The target is ferrous iron transport protein A from Clostridia, a small protein associated with bacterial iron uptake. The site is a largely hydrophobic face of strands and loops, bordered by helices and charged residues, and the binder is an antibody Fv. Every structure and outcome here is computed, so the effects on binding are reasonable expectations that have not been measured.

Target sequence: MYDLWGVGVGLSARIKTHDNSPENAAMRRRLMDIGFTEGAEIECVLAAPGGGIKAYLVRGSVIALREGDARLIKTGEAYAK

Starting design: VH: EVQLVESGGGLVQPKGSLKLSCAASGFTFSNYEMNWVRQAPGKGLEWVARIMNELLDYVTYYADSVKDRFTISRDDSQSMLYLQMNNLKTEDTAMYYCVRGILDYWGQGTSVTVSS VL: DIQMTQSPASLSASVGETVTITCRASGNINNVLAWFQQKQGKSPQLLVYNARRLADGVPSRFSGSGSGTQYSLKINSLQPEDFGSYYCQHQTISSSTFGGGTKLEIK

Modelled complex:
């Protein structure tokens, strides 16, 4: 099982599921409200030079996530469009 | 319908201060990073500042031209964005726009004139 | 920081013509590039994001293209409502940069 953090800049992946841990329920809901939903295709468009943050194209918007939050989003294998 | 309404512009002397506000409606304000962009009369667009949402701990970023003079802030409970502008210079004269996210929705702007 | 060089600065064209506006980045921006239209006295409006995706409601006569450091906005069959200023824009997590703009005028 892959996660969104593992998607390199310029690559895409489809969301399969989210981390189901109870302590992450509020963050999971916020991520889904933003558009990180099952079946969505997400492209990584930027990575911060210092690490720890990547930006993703989701529903026409570019949304930055910290590594820990991006790892909550489970995906298929990354691919080039 | 997404709406962004700026207010607080006006005439101010150099070295003065002014606080701009932007009232947001029609979307979940707390999910979006927010920006201020300005346009001097007859000139192009210049990004001024950005504030991230709670996921990024409300981190702020500034253009070099305004760093240490301007402070961007937000109040998610009121769906408000702010720009505190201190030590104003004539070069800060511009229309100031409140802008959502990847700049997909823009307010109508509020005019700031810095003049003796 | 990435600098954006937009050309031409001004352009005259007739209704029905096809025009192309270009934007060059000082380094690879990986298609993180948008195009905006600003009509006289109005706020800018998003036309294209991620280099080639049209924003909602934008006519298909607009198209974006390019990769790496070179990007273009093409307007086919110009209409009277298309005259105004156009800006390209790139952003990072910590900054945003606009091109210098192109004023598109009626010939």
């Amino acid at each position: 099982m892959y996660d969104l953090w593992g998607v390199g800049v310029g690559l895409s992946a489809r969301i399969k599921t989210h981390d189901n841990s109870p302590e992450n329920a509020a963050m999971r809901r916020r991520l889904m409200d933003i558009g990180f939903t099952e079946g969505a295709e997400i492209e990584c468009v930027l990575a911060a030079p210092g690490g720890g943050i990547k930006a993703y194209l989701v529903r026409g918007s570019v949304i930055a996530l910290r590594e820990g939050d991006a790892r909550l989003i489970k995906t298929g294998e990354a691919y080039a469009k | 319908e997404v709406q962004l309404v700026e207010s607080g512009g006006g005439l101010v002397q150099p070295k003065g201060s002014l606080k701009l506000s932007c009232a947001a409606s029609g979307f979940t304000f707390s999910n979006y990073e927010m920006n201020w962009v300005r346009q001097a009369p007859g000139k192009g667009l210049e990004w001024v500042a950005r504030i991230m949402n709670e996921l990024l701990d409300y981190v702020t970023y500034y253009a070099d031209s305004v760093k240490d003079r301007f402070t961007i802030s937000r109040d998610d409970s009121q769906s408000m964005l702010y720009l505190q502008m201190n030590n104003l210079k004539t070069e800060d004269t511009a229309m100031y726009y409140c802008v959502r996210g990847i700049l997909d929705y823009w307010g109508q702007g509020t005019s700031v004139t810095v003049s003796s | 920081d990435i600098q954006m060089t937009q050309s031409p600065a001004s352009l005259s064209a007739s209704v029905g013509e096809t025009v192309t506006i270009t934007c060059r980045a000082s380094g690879n921006i990986n298609n993180v590039l948008a195009w905006f239209q600003q009509k006289q006295g109005k706020s800018p409006q998003l036309l294209v994001y991620n280099a080639r995706r049209l924003a909602d409601g934008v006519p298909s006569r607009f198209s974006g293209s390019g990769s790496g450091t070179q990007y273009s906005l093409k307007i086919n069959s110009l209409q009277p409502e298309d005259f105004g200023s156009y800006y390209c824009q790139h952003q990072t997590i910590s900054s945003s940069t606009f091109g210098g703009g192109t004023k598109l005028e009626i010939k």

Antibody residues carry H: or L: for the heavy or light chain, and target residues have no prefix. Numbering runs sequentially along each chain rather than following an antibody scheme.

At the start, CDR-H2 lies against M27, R30, I53 and A64 through R66, while CDR-H3 meets S61 and V62. The light chain covers V9, V45, A48, I53, L57 and G60. Each round tests a swap against the working design, the best one so far.

## Round 1: Charge in CDR-H1

H:E33→R is predicted to diminish binding sharply. The glutamate only grazes V62, and with arginine the model finds no reliable pose. A longer, positive side chain may be hard to fit so near this nonpolar strand.

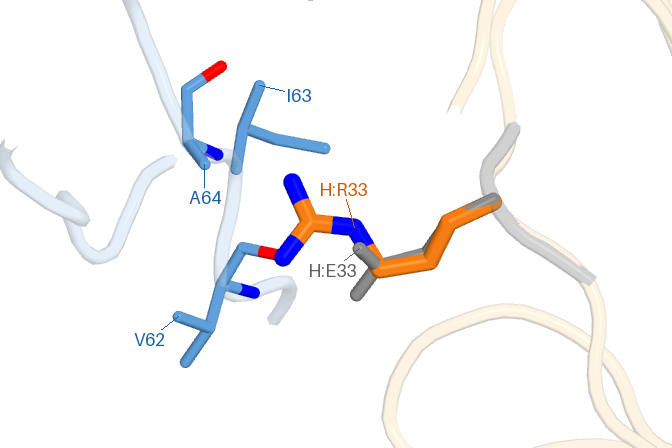
H:E33→R laid onto the earlier design's pose near V62, I63 and A64, with the old side chain gray, the new one orange and target residues blue. Here and below, any dashes link polar atoms that lie close in one sampled model; the text follows the consensus of the predictions, so the two can differ.

## Round 2: Branching in CDR-H2

H:L56→I ranks better and becomes the working design. Like leucine, isoleucine packs against I53, A64, L65 and R66 and keeps a backbone hydrogen bond to R66.

Elsewhere, H:Y32 gains packing and a hydrogen bond with S61, and L:Q91 meets L46. H:N31 loosens from I34, H:I102 from S61 and L:V32 from V45. Branching nearer the backbone may seat the antibody a little differently.

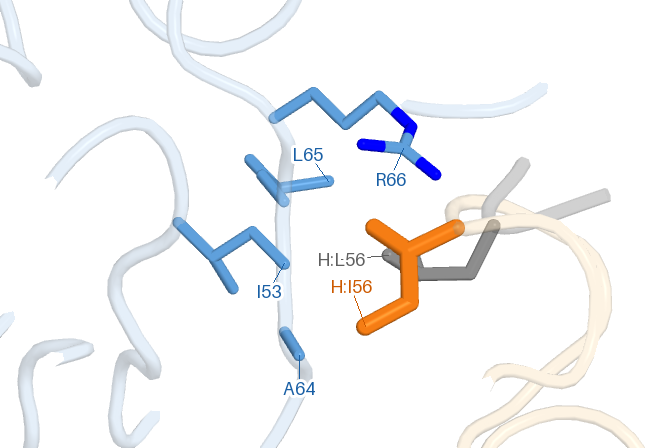
H:L56→I beside I53, A64, L65 and R66.

## Round 3: Serine in CDR-H1

With H:N31→S, predicted affinity is lower. Asparagine brushes I34 and I63, whereas serine brushes V62 and I63. The shorter side chain may miss the helix carrying I34, though such faint contacts make this tentative.

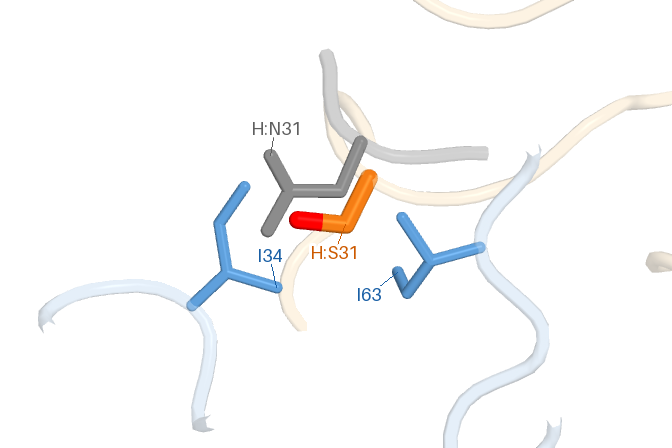
H:N31→S near I34 and I63.

## Round 4: An isomer in CDR-H3

H:I102→L ranks about the same, so isoleucine stays. Leucine keeps the packing on V62 and extends it to V45 and L46. This greasy patch appears to accept either shape, and the wider contact brings no clear reward.

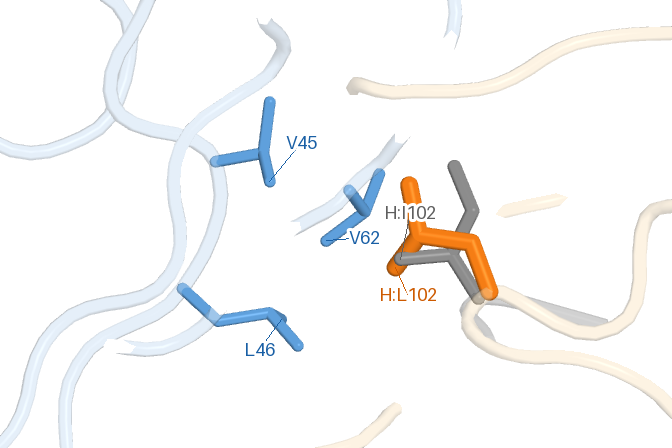
H:I102→L among V45, L46 and V62.

## Round 5: The glycine in CDR-H3

H:G101→S is predicted to boost binding and is carried forward. Glycine has no consistent target contact, and serine only skims V62. That hardly explains the gain, but replacing a flexible glycine may help the loop hold its shape.

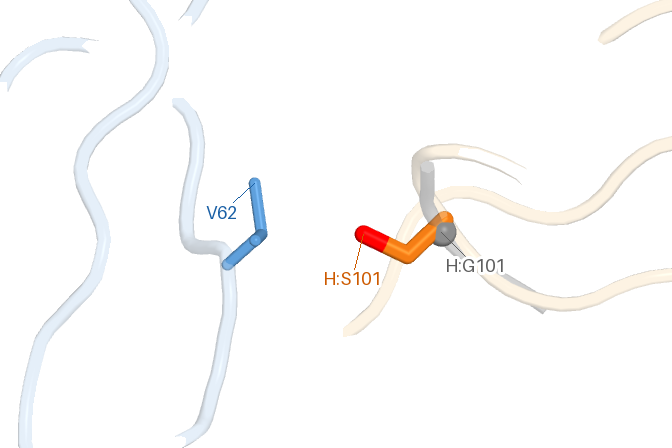
H:G101→S next to V62.

## Round 6: The isoleucine in CDR-L3

L:I93→P makes the design far less likely to bind, by the model, and no dependable pose emerges. In the working design, isoleucine packs against L46, A47, A48 and I53 and forms a backbone-to-backbone hydrogen bond with A47. Proline has no amide hydrogen and restricts the backbone, so it could spoil both that pairing and the packing.

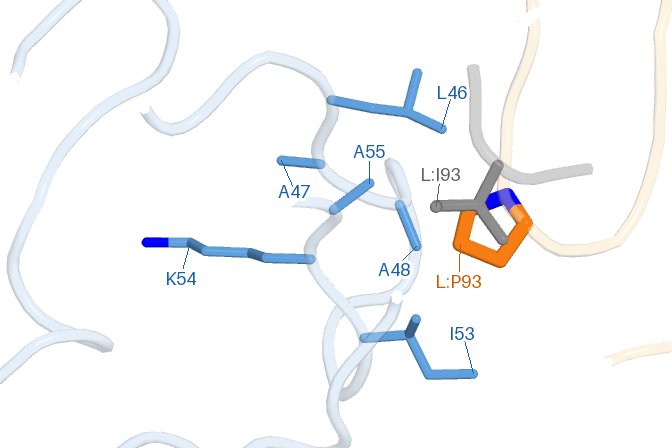
L:I93→P with L46, A47, A48, I53, K54 and A55.

## Round 7: The asparagine in CDR-H2

H:N53→I ranks lower. Asparagine sits lightly against I63 and A64, while isoleucine packs on I63. H:L55 also gains contact with L65 and L:I93 with A55, but H:I102 loses its packing on L46. The added packing may not make up for losing a polar group close to the target's backbone.

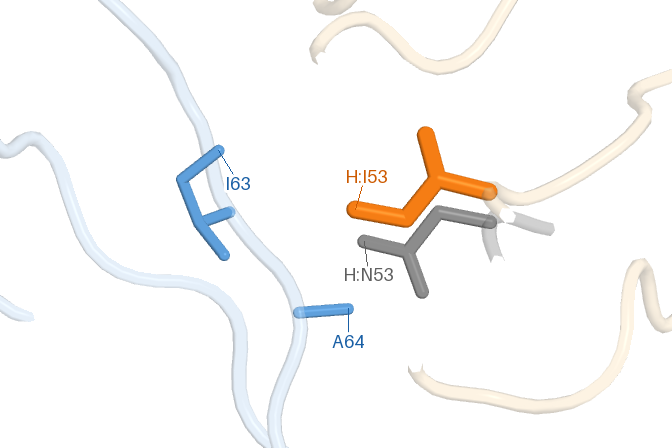
H:N53→I beside I63 and A64.

## Round 8: The serine in CDR-L3

Predicted affinity is much lower with L:S94→P, which the model cannot place with confidence. Serine makes only glancing contact with P49, so there is little direct interaction to lose. More plausibly, proline distorts the loop that positions neighboring L:I93.

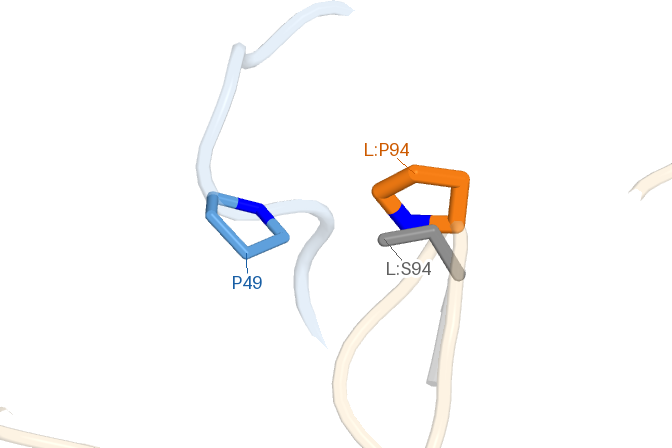
L:S94→P near P49.

## Round 9: An acid in CDR-H2

H:I56→E ranks far worse and yields no trustworthy pose. The swap removes the isoleucine nestled against I53, A64, L65 and R66. Although R66 might seem a partner for glutamate, the spot suits leucine and isoleucine, and probably penalizes a partly buried charge. Nearby D69 could add repulsion.

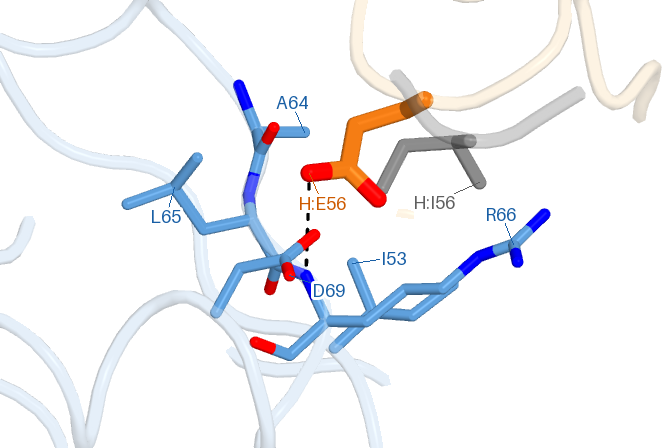
H:I56→E with I53, A64, L65, R66 and D69.

## Round 10: The arginine in CDR-L2

L:R53→K leaves predicted affinity essentially unchanged and is not kept. Both side chains form a salt bridge with E43 and lie near the like charge of K81. Arginine packs on K81 and lysine on E43, but their shared positive charge seems to matter more than their shape.

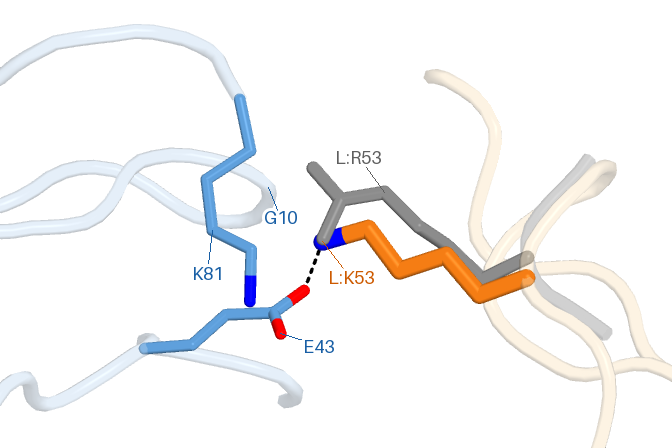
L:R53→K near G10, E43 and K81.

## Round 11: The light-chain framework

L:Y49→F ranks level with the working design, which keeps its tyrosine. By now that tyrosine only skirts E43 and L57. Phenylalanine packs on L57, and H:N31 regains its packing on I34. The hydroxyl appears dispensable, with no clear benefit from removing it.

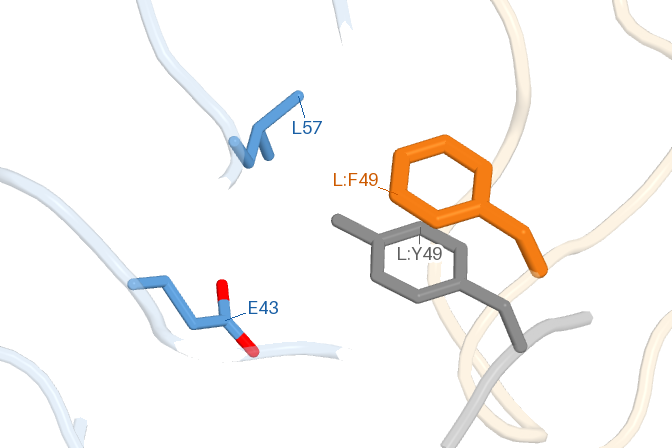
L:Y49→F beside E43 and L57.

## Round 12: The tyrosine in CDR-H1

H:Y32→V ranks higher and joins the working design. Tyrosine packs on S61 and hydrogen bonds to it, while valine merely brushes S61, V62 and I63. However, H:R100 gains a hydrogen bond to the backbone of G60. Removing the ring may let CDR-H3 settle against the target, outweighing the lost contacts.

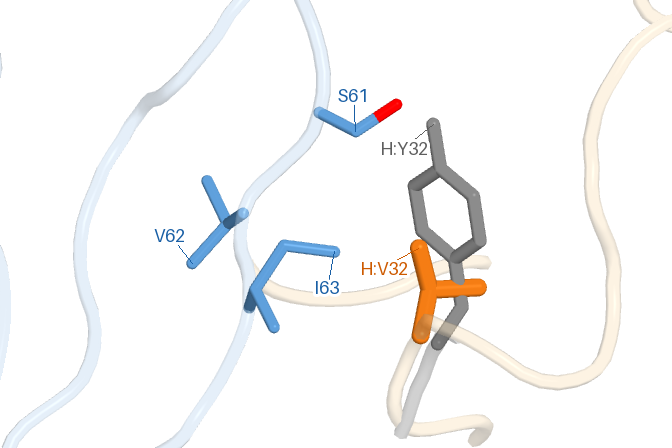
H:Y32→V alongside S61, V62 and I63.

## Round 13: The asparagine in CDR-L1

L:N31→R has no appreciable effect on predicted binding, so asparagine remains. Neither residue makes lasting contact with the target, which probably leaves the new charge with nothing to engage.

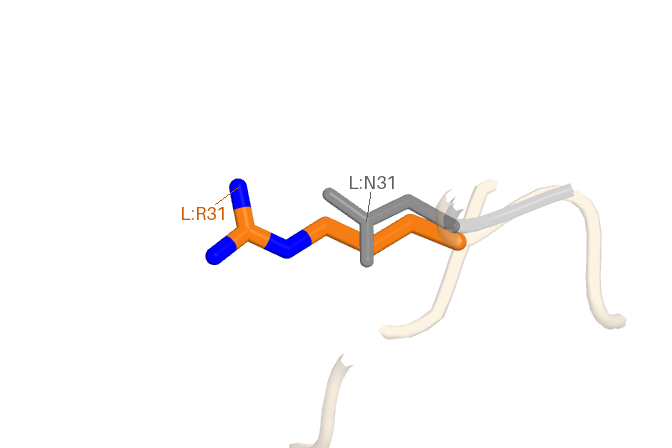
L:N31→R, with no target residue close enough to be drawn.

## Round 14: The glutamine in CDR-L3

L:Q91→L is predicted to diminish binding. Both residues pack on L46, so the greasier side chain finds no new partner. L:R53 gains a hydrogen bond to the backbone of G10, while L:N50 loses one to E43. Glutamine may help organize the light-chain loops, but the contacts leave the cause open.

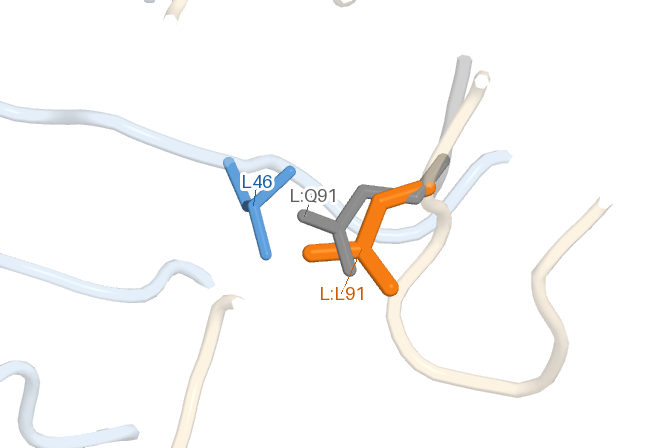
L:Q91→L against L46.

## Round 15: The valine in CDR-L1

With L:V32→D, the ranking holds steady, and valine is retained. Valine lightly touches V9, V45 and L46, and aspartate still skims V9 and V45. This position may be exposed enough to tolerate a charge.

H:E54 gains packing on R30, and the hydrogen bond from L:N50 to E43 again disappears. Losing that bond evidently need not lower the ranking.

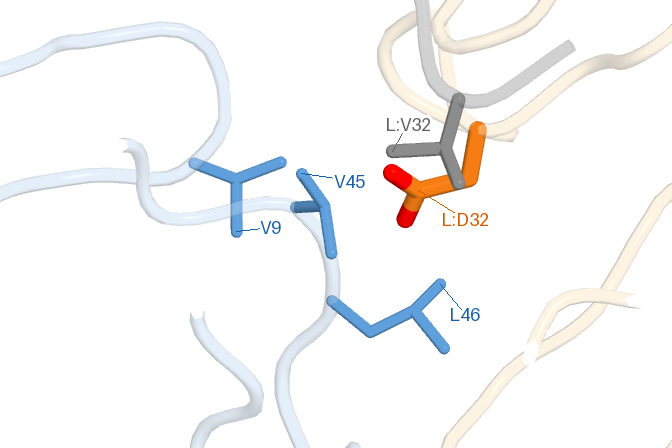
L:V32→D near V9, V45 and L46.

## Round 16: Side-chain size in CDR-H1

H:E33→S makes the design more likely to bind, by the model, and is kept. At this stage glutamate packs on A64 and hydrogen bonds to its backbone, whereas serine has no regular target contact.

Since arginine fared so poorly here, a small, neutral residue may spare the interface crowding or the cost of burying a charge. In the resulting design, H:N53 hydrogen bonds to the backbone of A64.

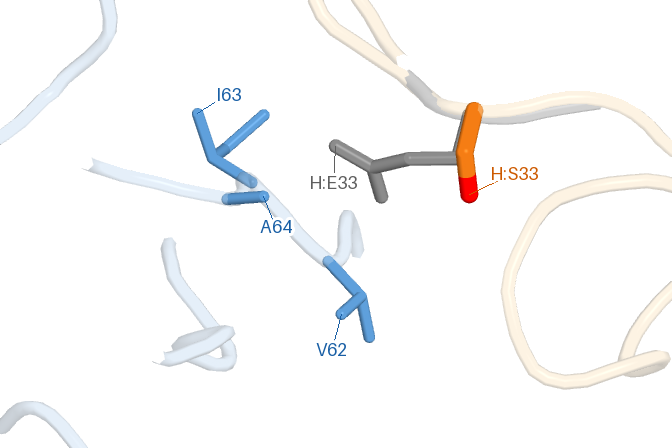
H:E33→S near V62, I63 and A64.

## The resulting design

The best design overall carries H:Y32→V/H:E33→S/H:L56→I/H:G101→S. It ranks far better than the start, and its interface is predicted with confidence.

Final design: VH: EVQLVESGGGLVQPKGSLKLSCAASGFTFSNVSMNWVRQAPGKGLEWVARIMNELIDYVTYYADSVKDRFTISRDDSQSMLYLQMNNLKTEDTAMYYCVRSILDYWGQGTSVTVSS VL: DIQMTQSPASLSASVGETVTITCRASGNINNVLAWFQQKQGKSPQLLVYNARRLADGVPSRFSGSGSGTQYSLKINSLQPEDFGSYYCQHQTISSSTFGGGTKLEIK

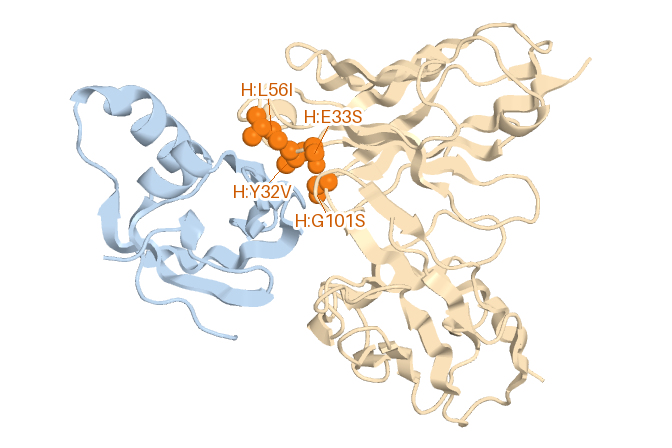
The whole final complex, with the target pale blue, the binder pale orange and side chains that differ from the start as orange spheres.

## What this target wants

The predictions favor hydrophobic anchors that also make backbone hydrogen bonds: H:I56 against I53 and A64 through R66, and L:I93 against L46 through A48 and I53. Between them, isoleucine or leucine at H:102 covers L46 and V62, while H:L55 rests on the helix bearing M27, R30 and I34.

Complementary charges ring this core. H:E54 pairs with R30, H:D57 with R66, and arginine or lysine at L:53 with E43. H:N53 and H:R100 reach the target's backbone at A64 and G60.

Facing the strand from S61 to A64, the model prefers compact, neutral residues: valine at H:32 and serine at H:33 and H:101. It also prefers asparagine to serine at H:31, so smaller is not always better. The predictions argue against arginine at H:33, glutamate at H:56, proline at L:93 or L:94, and replacing the amides of H:N53 or L:Q91 with aliphatic side chains. Extra contact alone is a poor guide to what ranks higher on this surface.